The target was a DUF952 domain-containing protein from Bacillales.

Target sequence: MQDSIIYCMVPKTYWEKWMDKDHYLPRDYEQEGFIHATKGDELLEKVANRVYAQFDEELYVLVVDETKTTSEVKYEAAKDGLLYPHIYGPLNQEAIVDIKQMNRIDGQWRLGTSIR

Starting minibinder: MSKKKIEEGKEALEELKKYSKRLDELNKLRYEEGNEEVAEELEETEDEAADVIVKFLPPEEALGLYLSAKSDKELTDRAIKRIKKKLEEAENN

The predicted pose of the binder on its target:
Amino acid sequence: MQDSIIYCMVPKTYWEKWMDKDHYLPRDYEQEGFIHATKGDELLEKVANRVYAQFDEELYVLVVDETKTTSEVKYEAAKDGLLYPHIYGPLNQEAIVDIKQMNRIDGQWRLGTSIR
Amino acid sequence: MSKKKIEEGKEALEELKKYSKRLDELNKLRYEEGNEEVAEELEETEDEAADVIVKFLPPEEALGLYLSAKSDKELTDRAIKRIKKKLEEAENN
């Protein structure tokens, strides 16, 4: 079974600035030089609860099929010893096959359902 | 950047510099000298530094550092550089 899905977390208000364009760039793209992503639901939730713990606005997840990206995806190690996908260039809209919301349940972020 | 946010940034920077120095000391003890007794303090220091980073930086920037840094020492040092730049820009505007 092929699993080509990777996730990009993005605040809803920032996504709204990009949703009608032919590509997406995260707010920190010029500083970083690539788009950060996470593979797997469990790791996504762990990262959200670490980094977005104090974030009190709506948080979206771009569901990306990496086989449809026009920019190169590289898996690179971080401090936890795990590989994280990095997208080196703009993320074309066709690769975003769904958008889900993150939900707060008992103070914890959980991956939710499609917002269509 | 507000005056209150500038003060919070200076405090975060001071804390992170202390953590960075302590991480150097603890990493040497733990990994160069084989002192397993400092392992818990090392993990606590790493977590405390990360907490300062994620509380002060915008979450998108903290995410980038967290997902790309090769060590907690690198995470801390990159955050210090980022905060210094933000404070310099705020004071020049």
């Amino acid at each position: 079974m092929q699993d080509s899905i990777i996730y990009c977390m993005v605040p809803k208000t920032y996504w709204e600035k990009w949703m009608d364009k032919d590509h997406y760039l995260p707010r920190d793209y010029e500083q970083e030089g690539f788009i950060h992503a996470t593979k797997g639901d469990e790791l996504l939730e762990k990262v959200a609860n670490r980094v977005y713990a104090q974030f009190d606005e709506e948080l979206y997840v771009l569901v990306v099929d990496e086989t449809k990206t026009t920019s190169e995806v590289k898996y690179e190690a971080a401090k936890d010893g795990l590989l994280y996908p990095h997208i080196y260039g703009p993320l074309n809209q066709e690769a975003i096959v769904d958008i889900k919301q993150m939900n707060r349940i008992d103070g914890q972020w959980r991956l939710g359902t499609s917002i269509r | 950047m507000s005056k209150k946010k500038i003060e919070e940034g200076k405090e975060a920077l001071e804390e992170l510099k202390k953590y960075s120095k302590r991480l150097d000391e603890l990493n040497k003890l733990r990994y160069e000298e084989g002192n397993e007794e400092v392992a818990e303090e090392l993990e606590e220091t790493e977590d405390e530094a990360a907490d300062v980073i994620v509380k002060f930086l915008p979450p998108e920037e903290a995410l980038g550092l967290y997902l790309s840094a090769k060590s907690d020492k690198e995470l801390t040092d990159r955050a210090i550089k980022r905060i210094k730049k933000k404070l310099e820009e705020a004071e020049n505007n």

All structures and binding effects described here were computed, and none was measured.

## Variant 1: position 64

G64N appeared to impair predicted binding relative to the starting design, the initial reference. In binder helix 3, Gly64 had only grazed target Asp28, Glu32 and His36. Asn64 hydrogen-bonded to Asp28 and His36 and lay against Glu32, while binder Arg82 gained a salt bridge to Asp28. However, binder Lys70 lost its hydrogen bond to the target's Ala77 backbone. The added bulk may have disturbed the fit, so the new bonds brought no net benefit.

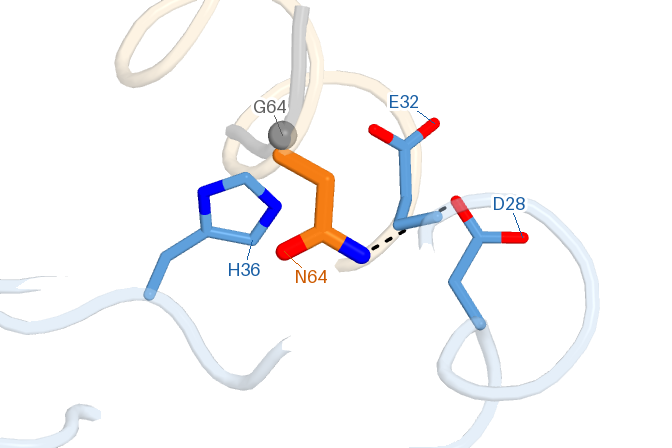
G64N beside target Asp28, Glu32 and His36, with the old side chain in gray, the new one in orange and target residues in blue. These views use one predicted model apiece and draw its polar contacts as dashes; the description keeps to bonds found in a majority of the models.

## Variant 2: position 61

Computed against the reference, E61R was negative for binding. Glu61, in binder helix 3, had sat loosely near target Asp28 and Gln31, and Arg61 found no lasting partner. These sparse contacts did not explain the loss.

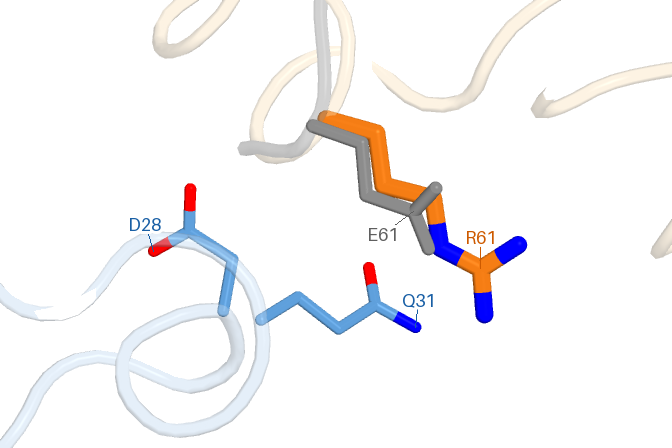
E61R with target Asp28 and Gln31.

## Variant 3: positions 67 and 78

Swapped into the reference, L67V+R78K did not alter predicted binding. In binder helix 3, the shorter Val67 kept leucine's contacts with target His36 and Tyr84 but no longer reached Val47. In helix 4, Lys78 dropped the salt bridge that arginine had made to target Glu32. Binder Leu63 gained contacts with target Met9 and His36, which may have compensated. Neither substitution was retained.

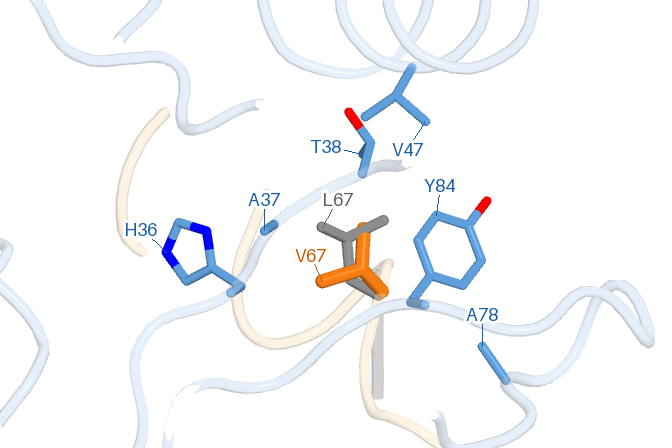
L67V with target His36, Val47 and Tyr84.

## Variant 4: position 70

Taken on its own, K70M appeared to disfavor binding in the model. From a binder loop, Lys70 had hydrogen-bonded to the backbone of target Ala77. Methionine rested against the same residue but had no side-chain donor to offer, which probably accounted for the loss.

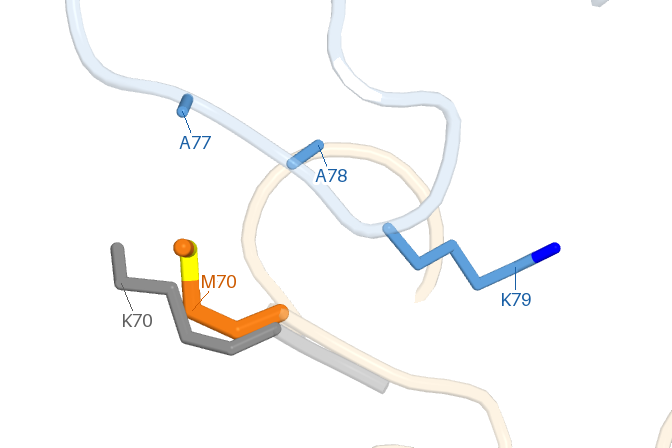
K70M with target Ala77, Ala78 and Lys79.

## Variant 5: positions 69 and 82

A69T+R82V registered as probably neutral for predicted affinity. Binder loop residue 69 kept its backbone hydrogen bond to target Lys79, an interaction that needs no particular side chain. In helix 4, Val82 gave up arginine's hydrogen bond to target Gln31 and salt bridge to Glu32, while binder Ser68 picked up a hydrogen bond to Glu32. The reference was unchanged.

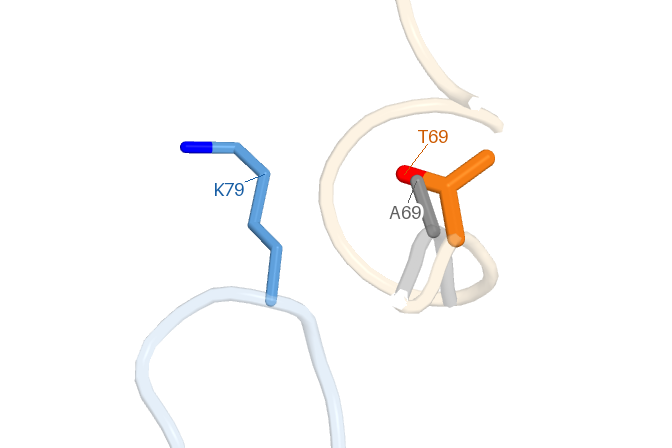
A69T with target Lys79.

## Variant 6: position 82

R82I and the reference were equivalent in predicted binding. Ile82 replaced arginine's polar bonds to target Gln31 and Glu32 with simple packing against Gln31, and a hydrogen bond between binder Asp47 and target Arg50 also disappeared. This single substitution suggested that the Arg82 salt bridge was dispensable, although arginine stayed in the reference.

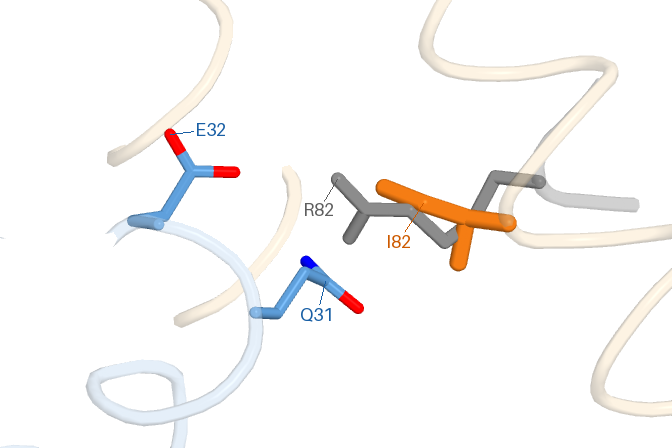
R82I with target Gln31 and Glu32.

## Variant 7: positions 58 and 60

P58D+E60D appeared to improve predicted binding and became the reference. Pro58, in the binder loop before helix 3, had made no sustained contact, whereas Asp58 formed a salt bridge with target Arg27. Asp60 preserved glutamate's contact with target Pro11 and its own bridge to Arg27.

Binder Pro59 also reached target Val51, the Gly64 backbone bonded to target Asp28, and Ser68 bonded to target Glu32. Short acidic side chains around the arginine may have seated the helix more closely, but neither substitution could be credited alone.

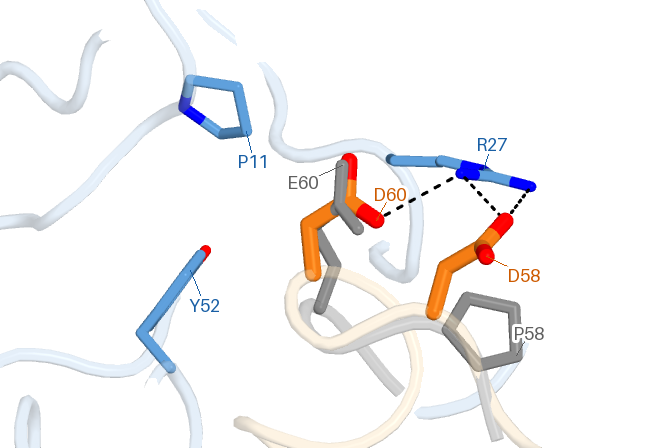
P58D+E60D with target Pro11, Arg27 and Tyr52.

## Variant 8: positions 70, 75 and 82

The computed outcome of K70R+L75I+R82W was strongly negative for binding. Binder Arg70 bonded to the target's Ala77 backbone, where lysine now made only light contact. Ile75 met target Lys79 as leucine had, and Trp82 stayed against Gln31 without the Glu32 salt bridge.

Binder Asp72 gained a bridge to target Arg50 while Asp51 lost one, Tyr66 left target Lys79, and Ser68 lost its bond to Glu32. Since Ile82 had been tolerated, the missing Arg82 bridge seemed an insufficient explanation, and the wider rearrangement may have mattered more.

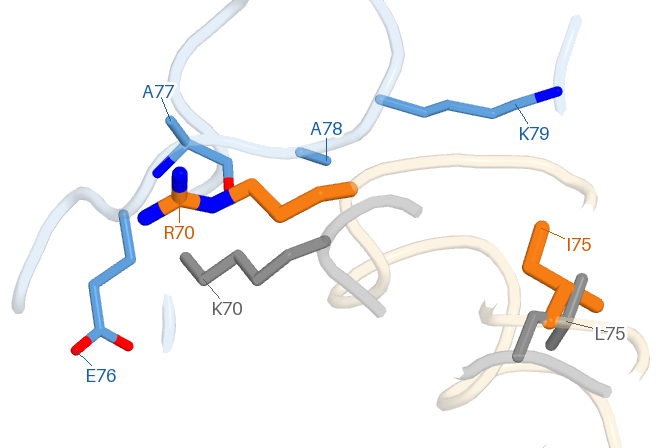
K70R+L75I with target Ala77, Ala78 and Lys79.

## Variant 9: positions 60 and 72

Introduced into the reference, D60E+D72E weakened predicted binding. Both binder residues grew by a methylene group and kept their salt bridges, Glu60 to target Arg27 and Glu72 to target Lys79. Yet the binder's Asp58 bridge to Arg27, Pro59 contact with Val51 and Gly64 bond to Asp28 all vanished. These had arrived in variant 7, suggesting that side-chain length at position 60 mattered, though a contribution from Glu72 could not be excluded.

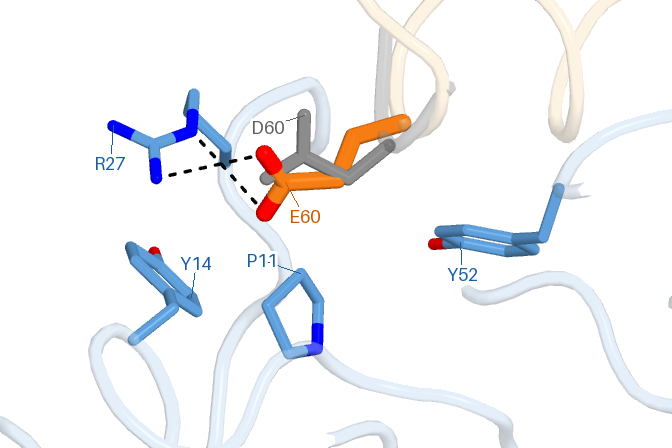
D60E with target Pro11, Tyr14, Arg27 and Tyr52.

## Variant 10: positions 51, 58 and 63

Taken as a set, D51A+D58G+L63I appeared binding-neutral in the model and was not retained. Binder Ala51 and Gly58 gave up salt bridges to target Arg50 and Arg27, respectively. Ile63 sat loosely among target Met9, Val47, Val51 and Tyr52, where leucine had pressed against His36 and Val51, and binder Ser68 lost its bond to Glu32. Binder Asp47 took over the pairing with Arg50, perhaps showing how one acid can cover for another.

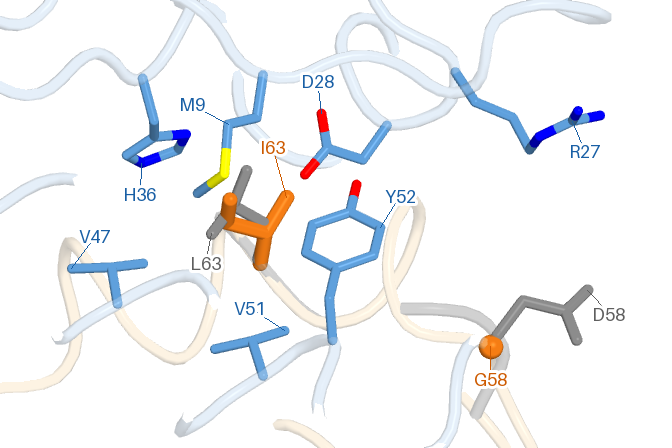
D58G+L63I with target Met9, Arg27, His36, Val47, Val51 and Tyr52.

## Variant 11: position 65

L65R pointed to a large loss of predicted affinity. Leu65, in binder helix 3, had only brushed target Glu32. Arginine might have paired with that acid, but the complex could no longer be modelled reliably. The old contacts offered no explanation, although leucine may have been supporting the binder's own fold.

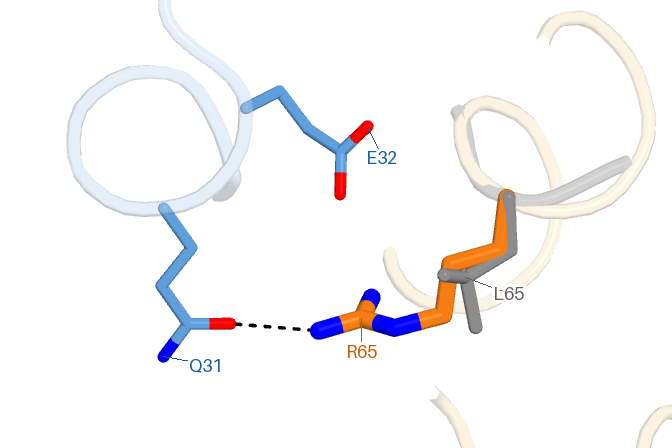
L65R with target Gln31 and Glu32.

## Variant 12: positions 51 and 69

D51W+A69L was predicted to bind far more weakly than the reference. Asp51, in binder helix 2, had formed a salt bridge with target Arg50, and the Ala69 backbone had bonded to target Lys79. The variant had no dependable placement on the target. Ala51 and Thr69 had each been tolerated in other combinations, so excess bulk at one or both sites was a plausible cause.

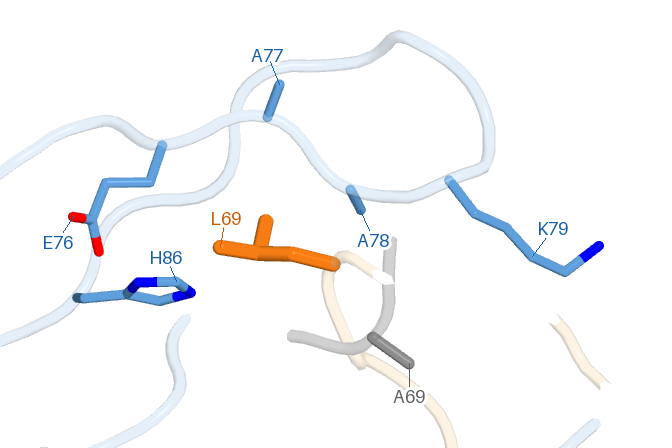
A69L with target Ala77, Ala78, Lys79 and His86.

## Variant 13: positions 62, 66 and 72

A62E+Y66K+D72N appeared to impair predicted binding severely, leaving the docking uncertain. Binder Ala62 had lain just beside target Val51. Tyr66 had covered target Arg50, Val51 and Lys79 and hydrogen-bonded to Arg50, while Asp72 had paired with Lys79. The substitutions put a charge near a hydrophobic side chain, replaced a ring with a cation between basic residues, and neutralized an acid. Any of these could have contributed.

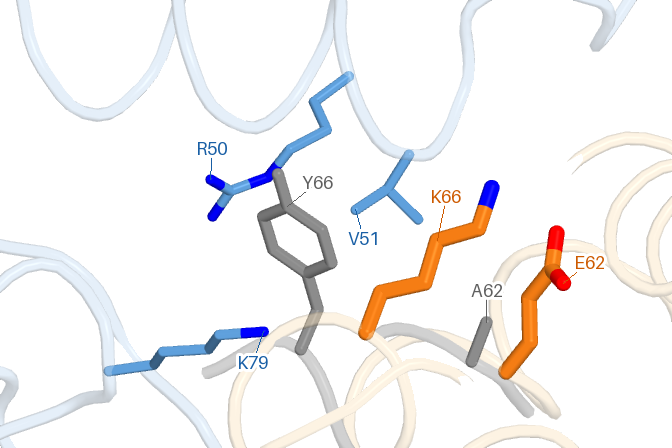
A62E+Y66K with target Arg50, Val51 and Lys79.

## Variant 14: positions 78 and 85

Computed against the reference, R78E+K85E was strongly negative for binding. In binder helix 4, Glu78 lost arginine's salt bridge to target Glu32, and Glu85 grazed target Gln31, where lysine had made no regular contact. Binder Pro59, Gly64 and Leu67 also lost interactions with target Val51, Asp28 and His86, respectively. Lys78 had lacked the same bridge in a neutral variant, so repulsion between the added acids and the target's acidic patch seemed the likelier cause.

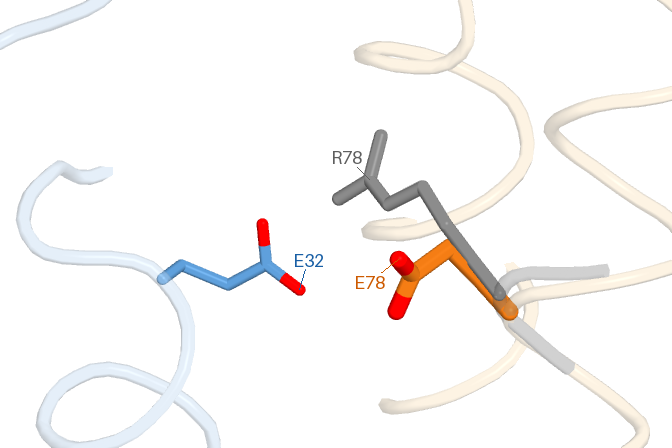
R78E with target Glu32.

## Variant 15: position 58

Swapped into the reference, D58F left predicted binding about the same. Binder Phe58 still lay against target Arg27 but could not form a salt bridge, and the Pro59 contact with target Val51 and Gly64 bond to target Asp28 disappeared. Together with Gly58 in variant 10, this suggested that position 58 did not require an acid. Asp58 remained in the reference.

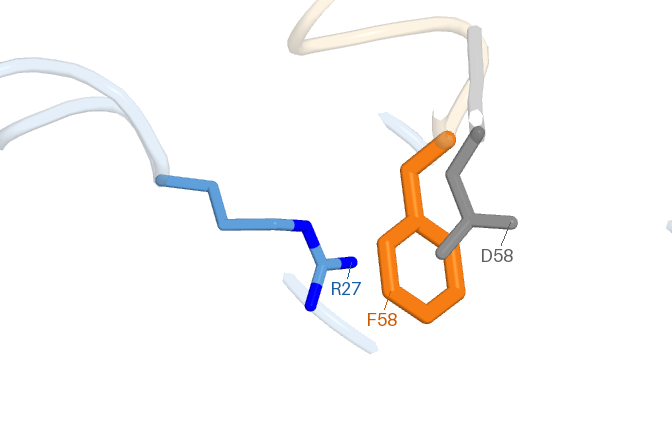
D58F with target Arg27.

## Variant 16: positions 54 and 59

Taken together, V54T+P59M appeared to disfavor binding heavily, and the model gave no credible arrangement of the complex. Val54, in binder helix 2, had lightly touched target Arg50 and Val51. Pro59 had nestled against target Val51, Tyr52 and Phe55 at the start of helix 3. A flexible methionine may have fitted this hydrophobic patch less well than the compact ring, but its effect was not separated from that of the more polar Thr54.

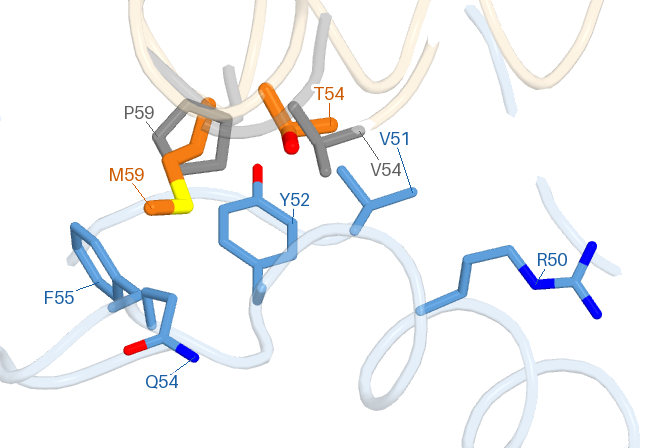
V54T+P59M with target Arg50, Val51, Tyr52 and Phe55.

## Variant 17: position 63

L63E signalled a gain in predicted affinity and became the reference. Binder Leu63 had contacted target His36 and Val51. Glu63 also reached Met9, Val47 and Tyr52, and hydrogen-bonded to His36 and Tyr52. Those polar partners probably allowed a carboxylate to occupy an otherwise hydrophobic pocket. The gain came despite the loss of the binder's Asp58 bridge to Arg27, Pro59 contact with Val51 and Gly64 bond to Asp28.

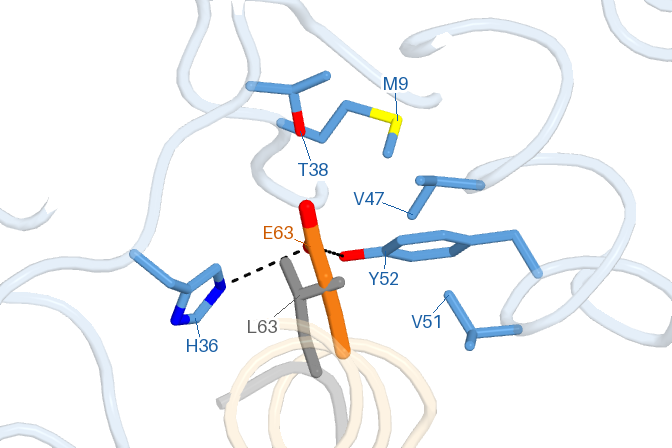
L63E with target Met9, His36, Val47, Val51 and Tyr52.

## Variant 18: positions 63, 66 and 67

E63I+Y66F+L67T was predicted to bind more strongly than the reference, and replaced it. In binder helix 3, Ile63 gave up glutamate's hydrogen bonds and settled against target His36 and Val47. Phe66 stayed over target Arg50 and Val51 but lost tyrosine's hydrogen bond to Arg50 and contact with Lys79. Thr67 left target His36 and Val47, keeping the Tyr84 contact and a backbone bond to His86.

Binder Asp58 regained its bridge to Arg27, and Pro59 returned to Val51. The three side chains may have fitted better as a group, since Ile63 had brought no gain in the combination of variant 10.

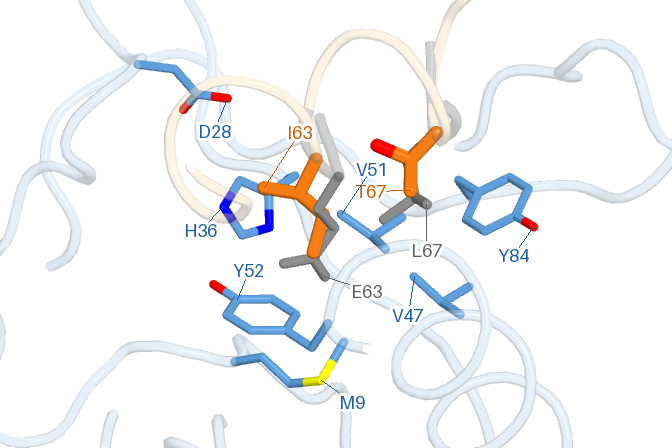
E63I+L67T with target Met9, His36, Val47, Val51 and Tyr84.

## Variant 19: position 60

D60R appeared to impair predicted binding severely. Binder Arg60 still lay against target Pro11 and Arg27, but a positive charge now faced Arg27 in place of aspartate's salt bridge. Binder Asp58 and Glu61 also lost their packing against Arg27. Repulsion between the arginines was the most likely explanation.

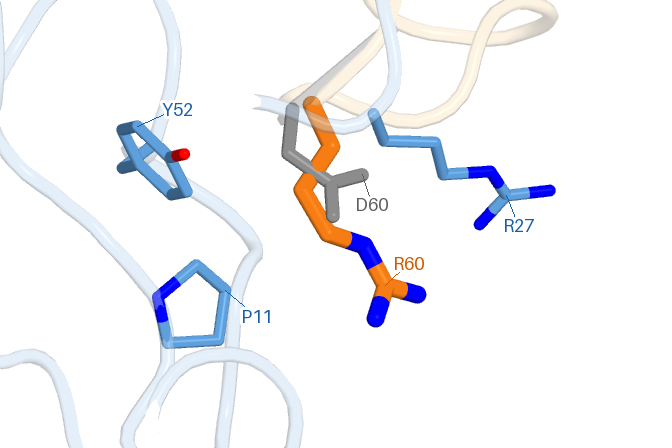
D60R with target Pro11, Arg27 and Tyr52.

## The resulting design

The best design was variant 18, which differed from the start by P58D+E60D+L63I+Y66F+L67T. Its interface was modelled with confidence, and its predicted binding was far better than that of the starting design.

Final sequence: MSKKKIEEGKEALEELKKYSKRLDELNKLRYEEGNEEVAEELEETEDEAADVIVKFLDPDEAIGLFTSAKSDKELTDRAIKRIKKKLEEAENN

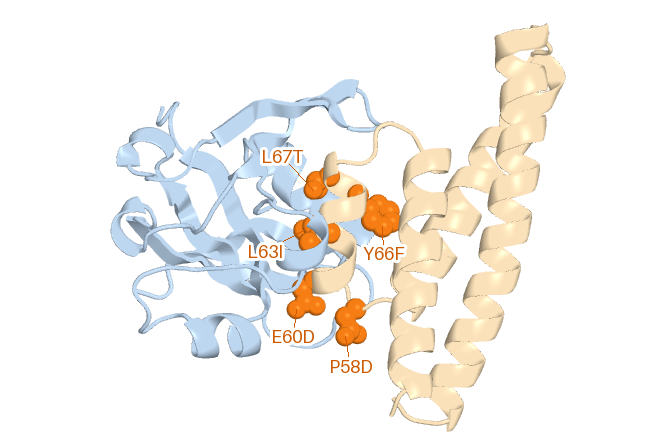
The final complex, with the target in pale blue, the binder in pale orange and side chains that differ from the start as orange spheres.

## What the predictions favored

Binder helix 3 and its flanking loops carried most of the interface. Facing target Arg27, the predictions favored an acid at position 60, probably the shorter aspartate, with Glu61 alongside and more freedom at 58. The best design placed Pro59 against target Val51, Tyr52 and Phe55, Ile63 against His36 and Val47, an aromatic ring at 66 over Arg50 and Val51, and the compact Thr67 against Tyr84. Position 63 also accepted a glutamate that could hydrogen-bond within the pocket.

Glycine was preferred to asparagine at binder position 64, and a hydrogen-bond donor to methionine at 70. Around the edges, binder Asp51, Asp72 and Arg78 complemented target Arg50, Lys79 and Glu32, while the Arg82 salt bridge was expendable.

The predictions argued against arginine at binder positions 60, 61 and 65. Less certainly, because these changes came in combinations, they also argued against added acids at 78 and 85, bulky residues at 51 and 69, and replacing Pro59 or the ring at 66.